The target is a 2Fe-2S iron-sulfur cluster-binding protein from Colwelliaceae, with this sequence: MGQVTFIETCGTVHEVEIAKGSTLLDAAIQNSIPGMPGACGGDAVCATCHCTVEDEWLNKLPEMSEDEFFMLQSMDDHQPNSRLGCQIRMKDDLDGMIVIVQDN

The binder is an antibody Fv, which starts as: VH: QVQLQQPGTELVKPGASVKLSCKASGYTFTDHYMHWVKQRPGQGLEWIGHIYPDDGSTNYNEKFKRMATLTVDKSSSTAYMQLSSLTSEDSAVYYCARLSFRQMGSLSYWGQGTSVTVSS VL: EIQMTQTTSSLSASLGDRVTISCRASQDIKNYLNWYQQKPDGTVKLLIYYANQLHSGVPSRFSGSGSGTDYSLTISNLEQEDIATYFCQQHASIRPTFGGGTKLEIK

This is the structural model for those sequences.
């Protein structure tokens, strides 16, 4: 288990406990976090789980796949710290991670 | 720190093949695409192709598809490019470069290049 | 395929000058535009990614700008170590392509 903070673009804060191996999308759905509907079930084939990751955590994330990159590239709000929440799995060194949920 | 080591020079006869190496260190080799780029003397940069070391999948510029073959050895963190049936037109510097999606799909680290000379 | 054009192939400037190098894409590349520096010894380094993002360790006198099809690299307060050839490159598609390069000399 580890804690991740989801922040909506409006500023609303959600502190969520996430089981090791679960994705950020899974946790967002289970906790009814607005802006992460997960329309495609988490296979990186849609952009409904777009979030940005705070800089101090970026180095702890594995590199994204080419599929994730070109899915993000199809979005008008793609940023250098953008990720798809369905592609980030909870692990011990991510405890305390902060993400901003984009308007999905 | 990320490093890509390439041998400095290769001398090859026309019609022969050469296998260029790119040894990676300072990062998880299987997490990043490796790209290969050609530069003839006094000329610009040409993309040859890329390989994803985790699964060995490749994509090639059509111009190079018939003469270049990309492979990896995960155990030594080394990427390879074999160039076959070489002509004088293939005399160039060949770079390996690591792609970084965190830098928005840029080639964030480059090897120093291998100068290949095709001469009889 | 997306063609990248650097119309100025070489450029001379004095130390301390401000220099702008241009790059144009054959179609909208949505800021997926990178700048590389190639030193005379052949060493290549990333300077700017995503049109205007400074890569780690690159001096702040380098900056990138532009959007759509038109992009620029600016070097302010030119220094001797800036003698190099500068390449733009798009990665808005699976097949990246490079501009022809702009060689910068200091005189």
């Amino acid at each position: 288990m580890g804690q991740v903070t989801f922040i909506e673009t409006c500023g609303t804060v959600h502190e969520v406990e996430i089981a090791k191996g679960s994705t950020l999308l899974d946790a967002a759905i289970q906790n009814s976090i607005p802006g992460m509907p997960g329309a495609c079930g988490g296979d990186a084939v849609c952009a409904t789980c777009h979030c940005t990751v705070e800089d101090e955590w970026l180095n702890k994330l594995p590199e994204m796949s080419e599929d994730e990159f070109f899915m993000l590239q199809s979005m008008d709000d793609h940023q250098p710290n953008s990720r798809l929440g369905c592609q980030i799995r909870m692990k011990d060194d991510l405890d305390g991670m902060i993400v901003i949920v984009q308007d999905n | 720190q990320v490093q890509l080591q390439q041998p400095g020079t290769e001398l090859v006869k026309p019609g022969a093949s050469v296998k260029l190496s790119c040894k990676a260190s300072g990062y998880t080799f299987t997490d990043h695409y490796m790209h290969w780029v050609k530069q003839r003397p006094g000329q610009g940069l040409e993309w040859i192709g890329h390989i994803y070391p985790d699964d060995g999948s490749t994509n090639y510029n059509e111009k190079f598809k018939r003469m270049a073959t990309l492979t990896v050895d995960k155990s030594s963190s080394t990427a390879y490019m074999q160039l076959s049936s070489l002509t004088s037109e293939d005399s160039a510097v060949y770079y390996c470069a690591r792609l970084s999606f965190r830098q928005m799909g840029s080639l964030s680290y480059w090897g120093q290049g291998t100068s290949v000379t095709v001469s009889s | 395929e997306i063609q990248m054009t650097q119309t100025t192939s070489s450029l001379s400037a004095s130390l301390g000058d401000r220099v702008t190098i241009s790059c144009r894409a054959s179609q909208d590349i949505k800021n997926y535009l990178n700048w590389y520096q190639q030193k005379p010894d052949g060493t290549v380094k990333l300077l700017i990614y995503y049109a205007n993002q400074l890569h780690s360790g690159v001096p702040s006198r380098f900056s990138g700008s532009g959007s759509g099809t038109d992009y620029s690299l600016t070097i302010s307060n030119l220094e001797q170590e800036d003698i190099a050839t500068y390449f733009c490159q798009q990665h808005a598609s699976i097949r990246p392509t490079f501009g022809g390069g702009t060689k910068l000399e200091i005189k």

The site spans helices and loops from L58 to P80. It includes the acidic E63 and E66, the aromatic F69 and F70, the polar Q73, and a loop carrying H78, Q79 and P80. Binder residues are marked HC for the heavy chain or LC for the light chain, and unmarked residues belong to the target. Numbering is sequential along each chain. All structures and binding effects here are computed, not measured.

Each mutant is built on the incumbent, the best design so far, and compared with it.

HC H32 rests against E63, while HC F101 lies across E63, M64, S65, E66 and F69 and hydrogen-bonds to E63 through its backbone. Is the binder improved by HC H32Y with HC F101L? It appears not; predicted binding worsens. The mutant has no reliable pose. Leucine may cover less surface than the ring, but either swap could be responsible.

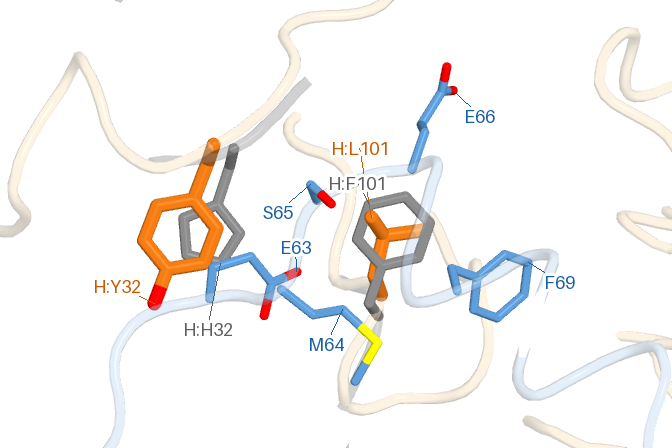
HC F101L and HC H32Y near E63, E66 and F69, with old side chains gray, new ones orange and target residues blue. Only one of the repeated predictions is pictured each time, with dashes for its possible hydrogen bonds; some don't hold up in repeat predictions, and the text doesn't count them.

HC D31 only grazes E63. Is the charge reversal HC D31R good or bad for binding? Bad, the prediction says. Arginine near a glutamate might seem to promise a salt bridge, but no dependable pose emerges to show one or to explain the loss.

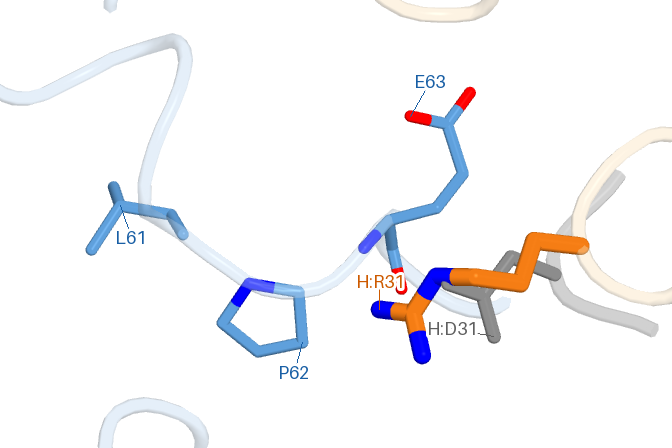
HC D31R beside L61, P62 and E63.

HC H32 meets E63, HC Y33 meets E66, and LC S93 brushes F70 and Q73. What verdict describes the predicted effect of combining HC H32Y, HC Y33K and LC S93W? Decline. The new contacts are uncertain. A lysine near E66 is evidently not enough to make this combination work, and tryptophan may be too bulky a replacement for serine.

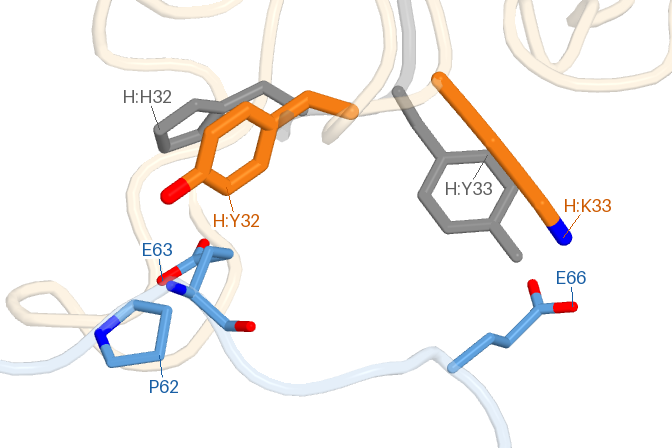
HC H32Y and HC Y33K, laid onto the incumbent's pose near P62, E63 and E66.

HC F101 covers E63 through E66 as well as F69. If HC F101V were the only difference from the incumbent, would binding stay the same? No, it is predicted to decrease. Although the pose is unresolved, this swap stands alone, which suggests that a short branched side chain cannot replace the ring's broad contact.

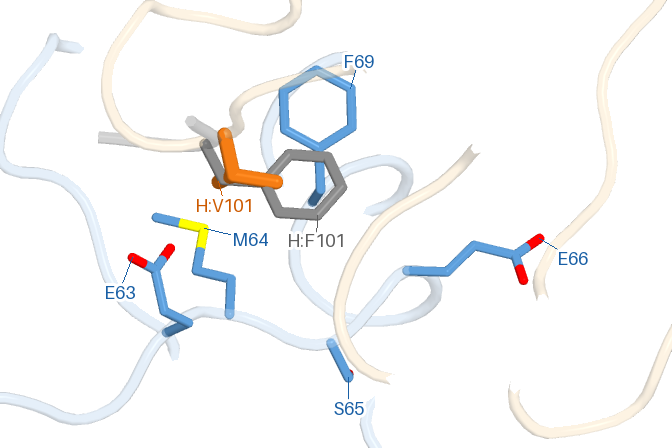
HC F101V facing E63, M64, S65, E66 and F69.

HC Y33 leans on E66, part of the patch under HC F101. Is a mutant with HC Y33I and HC F101L likely to gain or lose affinity? It is predicted to lose a great deal, and it cannot be placed with confidence. Losing the phenylalanine is a plausible cause, given the valine result, while the isoleucine's share cannot be separated.

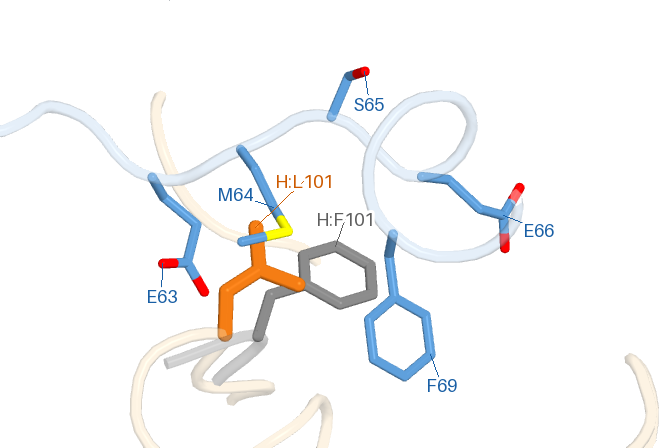
HC F101L, superimposed on the incumbent's pose beside E63 through E66 and F69.

LC Y49, a framework residue, just reaches P80, and LC Y50 hydrogen-bonds to the backbone of H78. Do LC Y49L and LC Y50T improve the binder? Apparently not; computed binding weakens. There is no trustworthy pose, but threonine is probably too short to put its hydroxyl where tyrosine does.

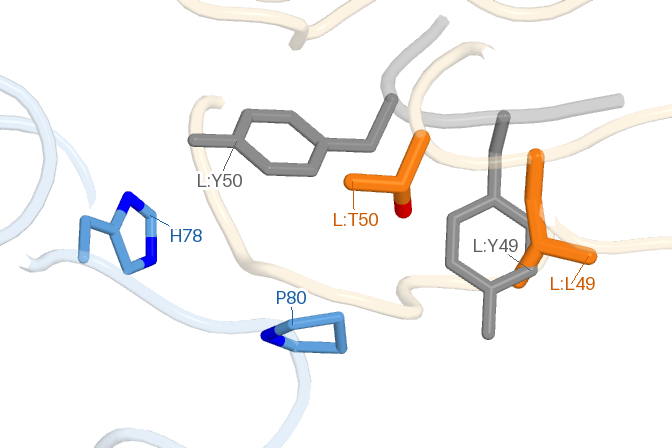
LC Y50T and LC Y49L, laid onto the incumbent's pose near H78 and P80.

HC M104 lies along H78, Q79 and P80, and HC G105 skims F69. LC Y32 touches F69, Q73 and H78, with a hydrogen bond to the last. Are HC M104L, HC G105Y and LC Y32H together good or bad for binding? Very bad, by prediction, and no clear pose results. Two well-connected side chains change while a large ring replaces a glycine, so lost contacts and crowding are both possible.

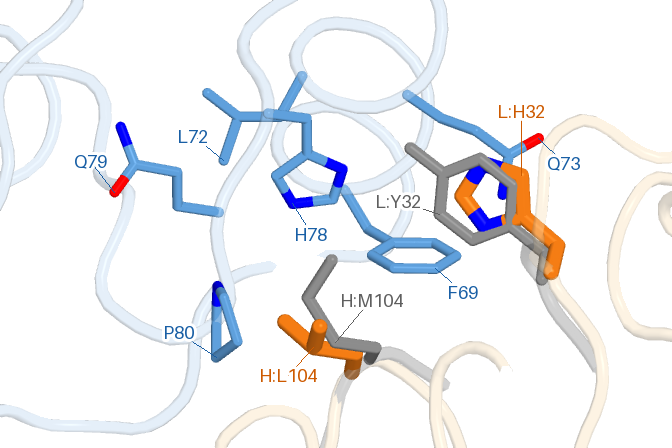
LC Y32H and HC M104L, overlaid on the incumbent's pose among F69, Q73, H78 and P80.

HC D31 is at the fringe of E63, LC H91 makes a backbone hydrogen bond to Q73, and LC I94 sits against F70. What is the expected consequence of HC D31E, LC H91Y and LC I94N? Improvement, and all three swaps enter the incumbent. LC Y91 keeps the bond to Q73 and adds contact with F69 and F70. LC N94 still meets F70, and HC E31 still only grazes E63. The new aromatic packing is the most visible explanation, though no swap is isolated.

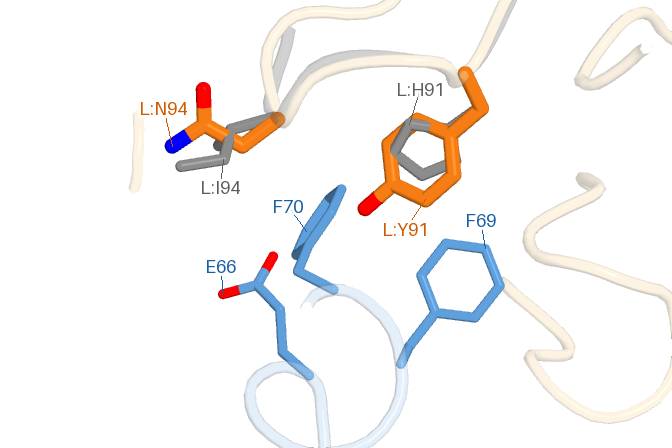
LC H91Y and LC I94N next to E66, F69 and F70.

HC Y33 presses on E66. If HC Y33I were the only difference from this new incumbent, would binding stay the same? No, it is predicted to increase, and the swap is kept. Isoleucine also touches E66, while HC R102 loses some packing against N59, so the contacts do not explain the gain. This same swap fares badly alongside HC F101L in the starting design, a reminder that a losing combination can contain a useful change.

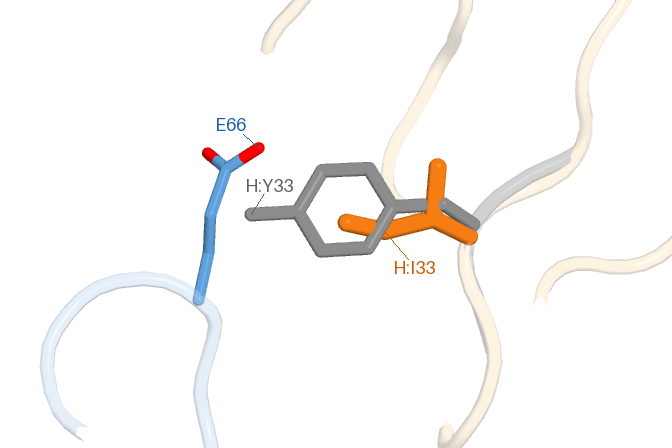
HC Y33I beside E66.

HC M104 lines the loop from H78 to P80. Is HC M104R likely to gain or lose affinity? A large loss is predicted. Arginine hydrogen-bonds to H78 but gives up methionine's packing. HC I33 also loses E66, and HC R102 trades its contacts with L58 and N59 for a bond to the backbone of L61. One polar link seems poor compensation for a flexible nonpolar side chain fitted along the loop.

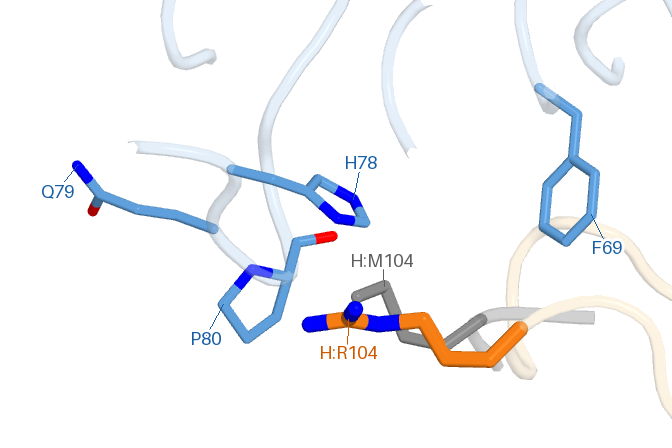
HC M104R near F69, H78, Q79 and P80.

In the incumbent, HC H32 both touches and hydrogen-bonds to E63, while HC Q103 has no lasting target contact. Is the binder improved by HC H32Y with HC Q103L? It appears so in the model, and both swaps carry forward. Tyrosine rests on E63 without the hydrogen bond, leucine finds no steady partner, and HC R102 gains a backbone hydrogen bond to E63. Either swap might help by settling the loop that carries HC R102.

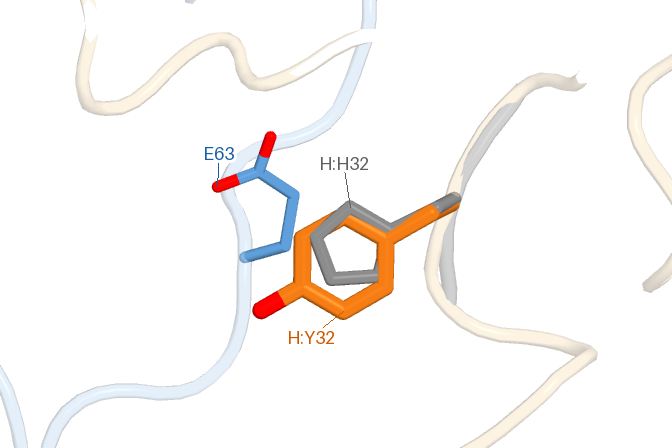
HC H32Y against E63.

HC S108 makes no consistent contact with the target. Is HC S108D good or bad for binding? Neither, as computed, so the incumbent stays. Aspartate does not engage the target either, which probably explains why its charge matters little.

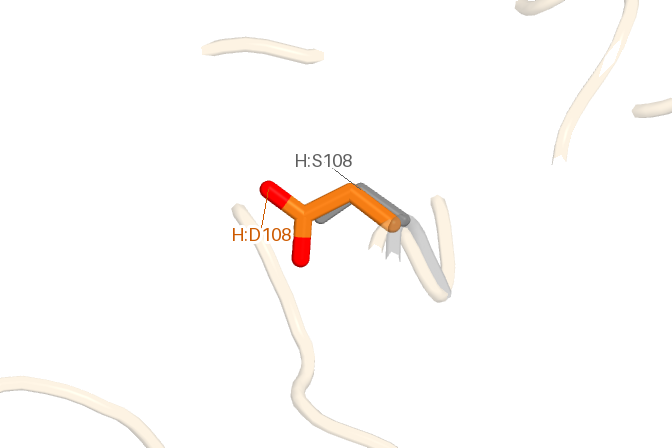
HC S108D, with no target residue close enough to draw.

HC E31 now nestles against P62 and E63, and HC F101 still covers E63 through E66 and F69. Which word sums up the predicted effect of HC E31D with HC F101M? Decline, and a steep one. Aspartate hardly reaches E63, and methionine keeps the backbone bond and most of the packing but loses S65. The shorter acid, the missing ring or both may loosen the fit.

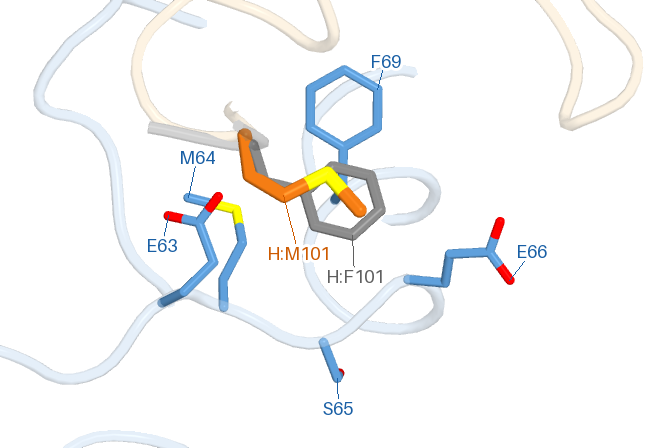
HC F101M across from E63, M64, S65, E66 and F69.

HC E31 contacts P62 and E63, HC Y32 contacts E63, and LC N94 contacts F70. If the reversions HC E31D, HC Y32H and LC N94I were the only differences, would binding hold? No, it is expected to decrease. Histidine regains its hydrogen bond to E63 and isoleucine still meets F70, but aspartate loses P62 and only brushes E63. Glutamate's extra reach may matter, although the three swaps cannot be disentangled.

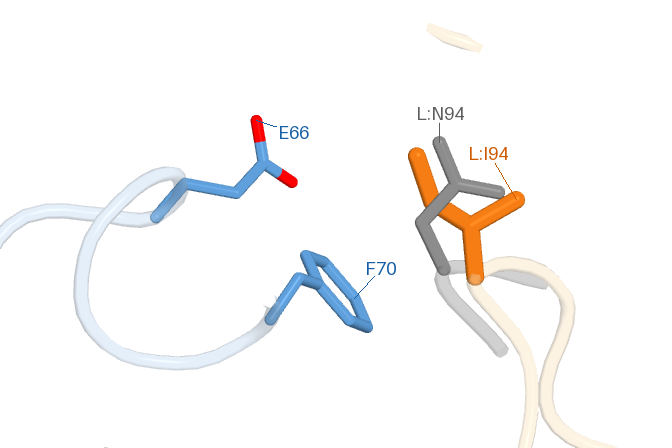
LC N94I near E66 and F70.

LC S93 lightly touches F70 and Q73, and LC N94 lies against F70. Are LC S93Y and LC N94V together likely to gain or lose affinity? They are predicted to lose heavily. Tyrosine only skims F70, while valine keeps its contact there. Such small contact changes hardly explain the drop; perhaps this loop prefers small polar residues.

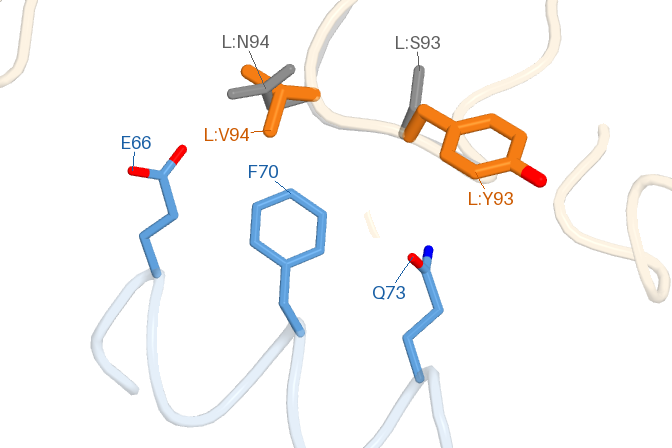
LC N94V and LC S93Y around E66, F70 and Q73.

Three tyrosines share one side of the site: LC Y32 on F69, Q73 and H78, LC Y50 on H78 and P80, and LC Y91 on F69, F70 and Q73. Is the binder improved by LC Y32S, LC Y50R and LC Y91H? It appears not; modelled binding worsens sharply. No reliable pose remains, plausibly because so much aromatic surface disappears at once.

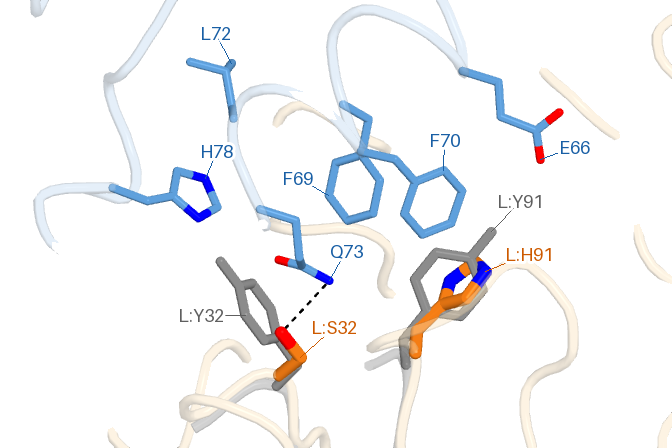
LC Y91H and LC Y32S facing F69, F70, Q73 and H78.

HC L107 has no stable contact with the target. Is HC L107F good or bad for binding? Predicted to be neither, so leucine stays. The phenylalanine also lacks a steady target contact, and its extra bulk seems to be tolerated.

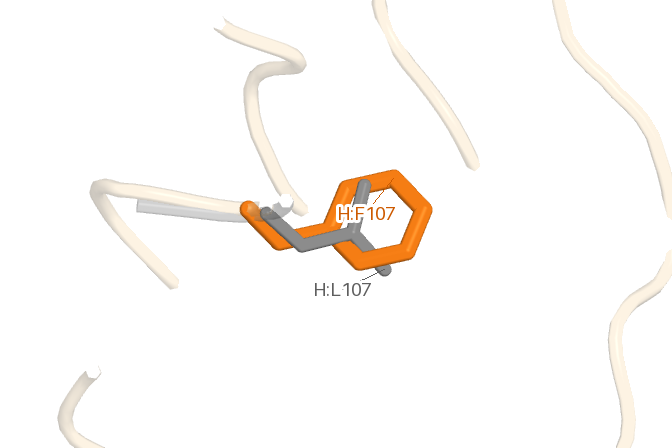
HC L107F, with no target residue near enough to show.

LC Y32 lies against F69, Q73 and H78 and hydrogen-bonds to H78, while LC S93 grazes F70 and Q73. What verdict captures the predicted effect of LC Y32F with LC S93T? Decline, by a wide margin. Phenylalanine keeps the packing but loses the hydrogen bond, and threonine makes the same faint contacts as serine. The missing tyrosine hydroxyl is the likeliest cause, though threonine's branching could contribute.

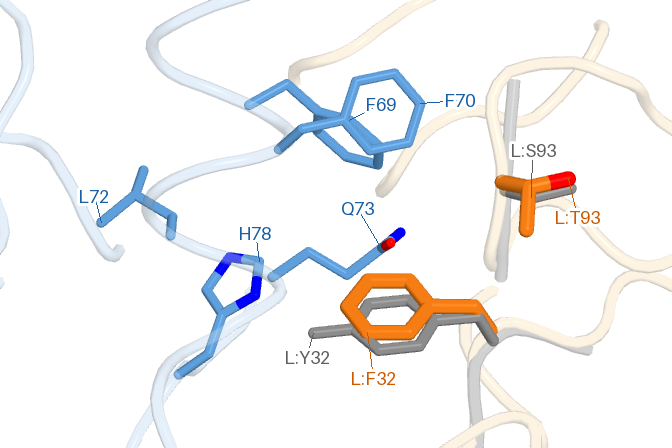
LC Y32F and LC S93T among F69, F70, Q73 and H78.

The best design overall carries HC D31E, HC H32Y, HC Y33I, HC Q103L, LC H91Y and LC I94N. It is predicted to bind far better than the start, and its interface is modelled with moderate confidence. Its sequence is: VH: QVQLQQPGTELVKPGASVKLSCKASGYTFTEYIMHWVKQRPGQGLEWIGHIYPDDGSTNYNEKFKRMATLTVDKSSSTAYMQLSSLTSEDSAVYYCARLSFRLMGSLSYWGQGTSVTVSS VL: EIQMTQTTSSLSASLGDRVTISCRASQDIKNYLNWYQQKPDGTVKLLIYYANQLHSGVPSRFSGSGSGTDYSLTISNLEQEDIATYFCQQYASNRPTFGGGTKLEIK

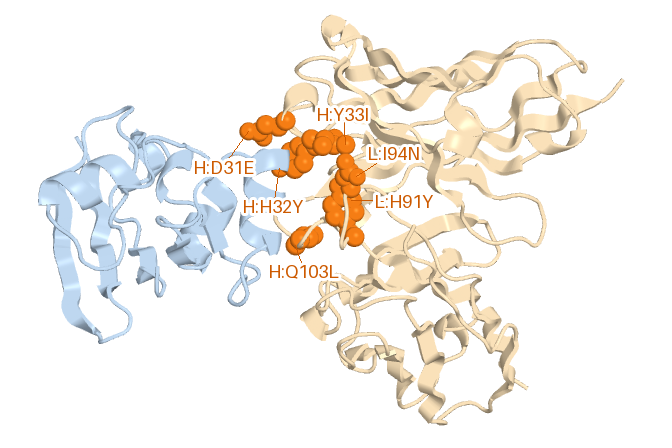
The final complex, with the target pale blue, the binder pale orange and the side chains that differ from the start as orange spheres.

Against this target, the predictions favor broad packing backed by well-placed hydrogen bonds. On the heavy chain, that means phenylalanine at HC 101 across E63 to E66 and F69, and a flexible nonpolar methionine at HC 104 along H78 to P80. HC R102, never swapped, links L58, N59, L61 and E63. On the light chain, they favor three tyrosines: LC Y32 and LC Y50 for packing and hydrogen bonds to H78, and LC Y91 for the rings of F69 and F70.

Around that core, isoleucine is favored over tyrosine at HC 33. HC E31, HC Y32, HC L103 and the small polar pair LC S93 and LC N94 also look worth keeping, though their support comes only from combined swaps. The predictions argue against replacing the core rings, removing the LC Y32 hydroxyl, or putting arginine at HC 31 or HC 104, however inviting a positive charge may look against a site with acidic residues.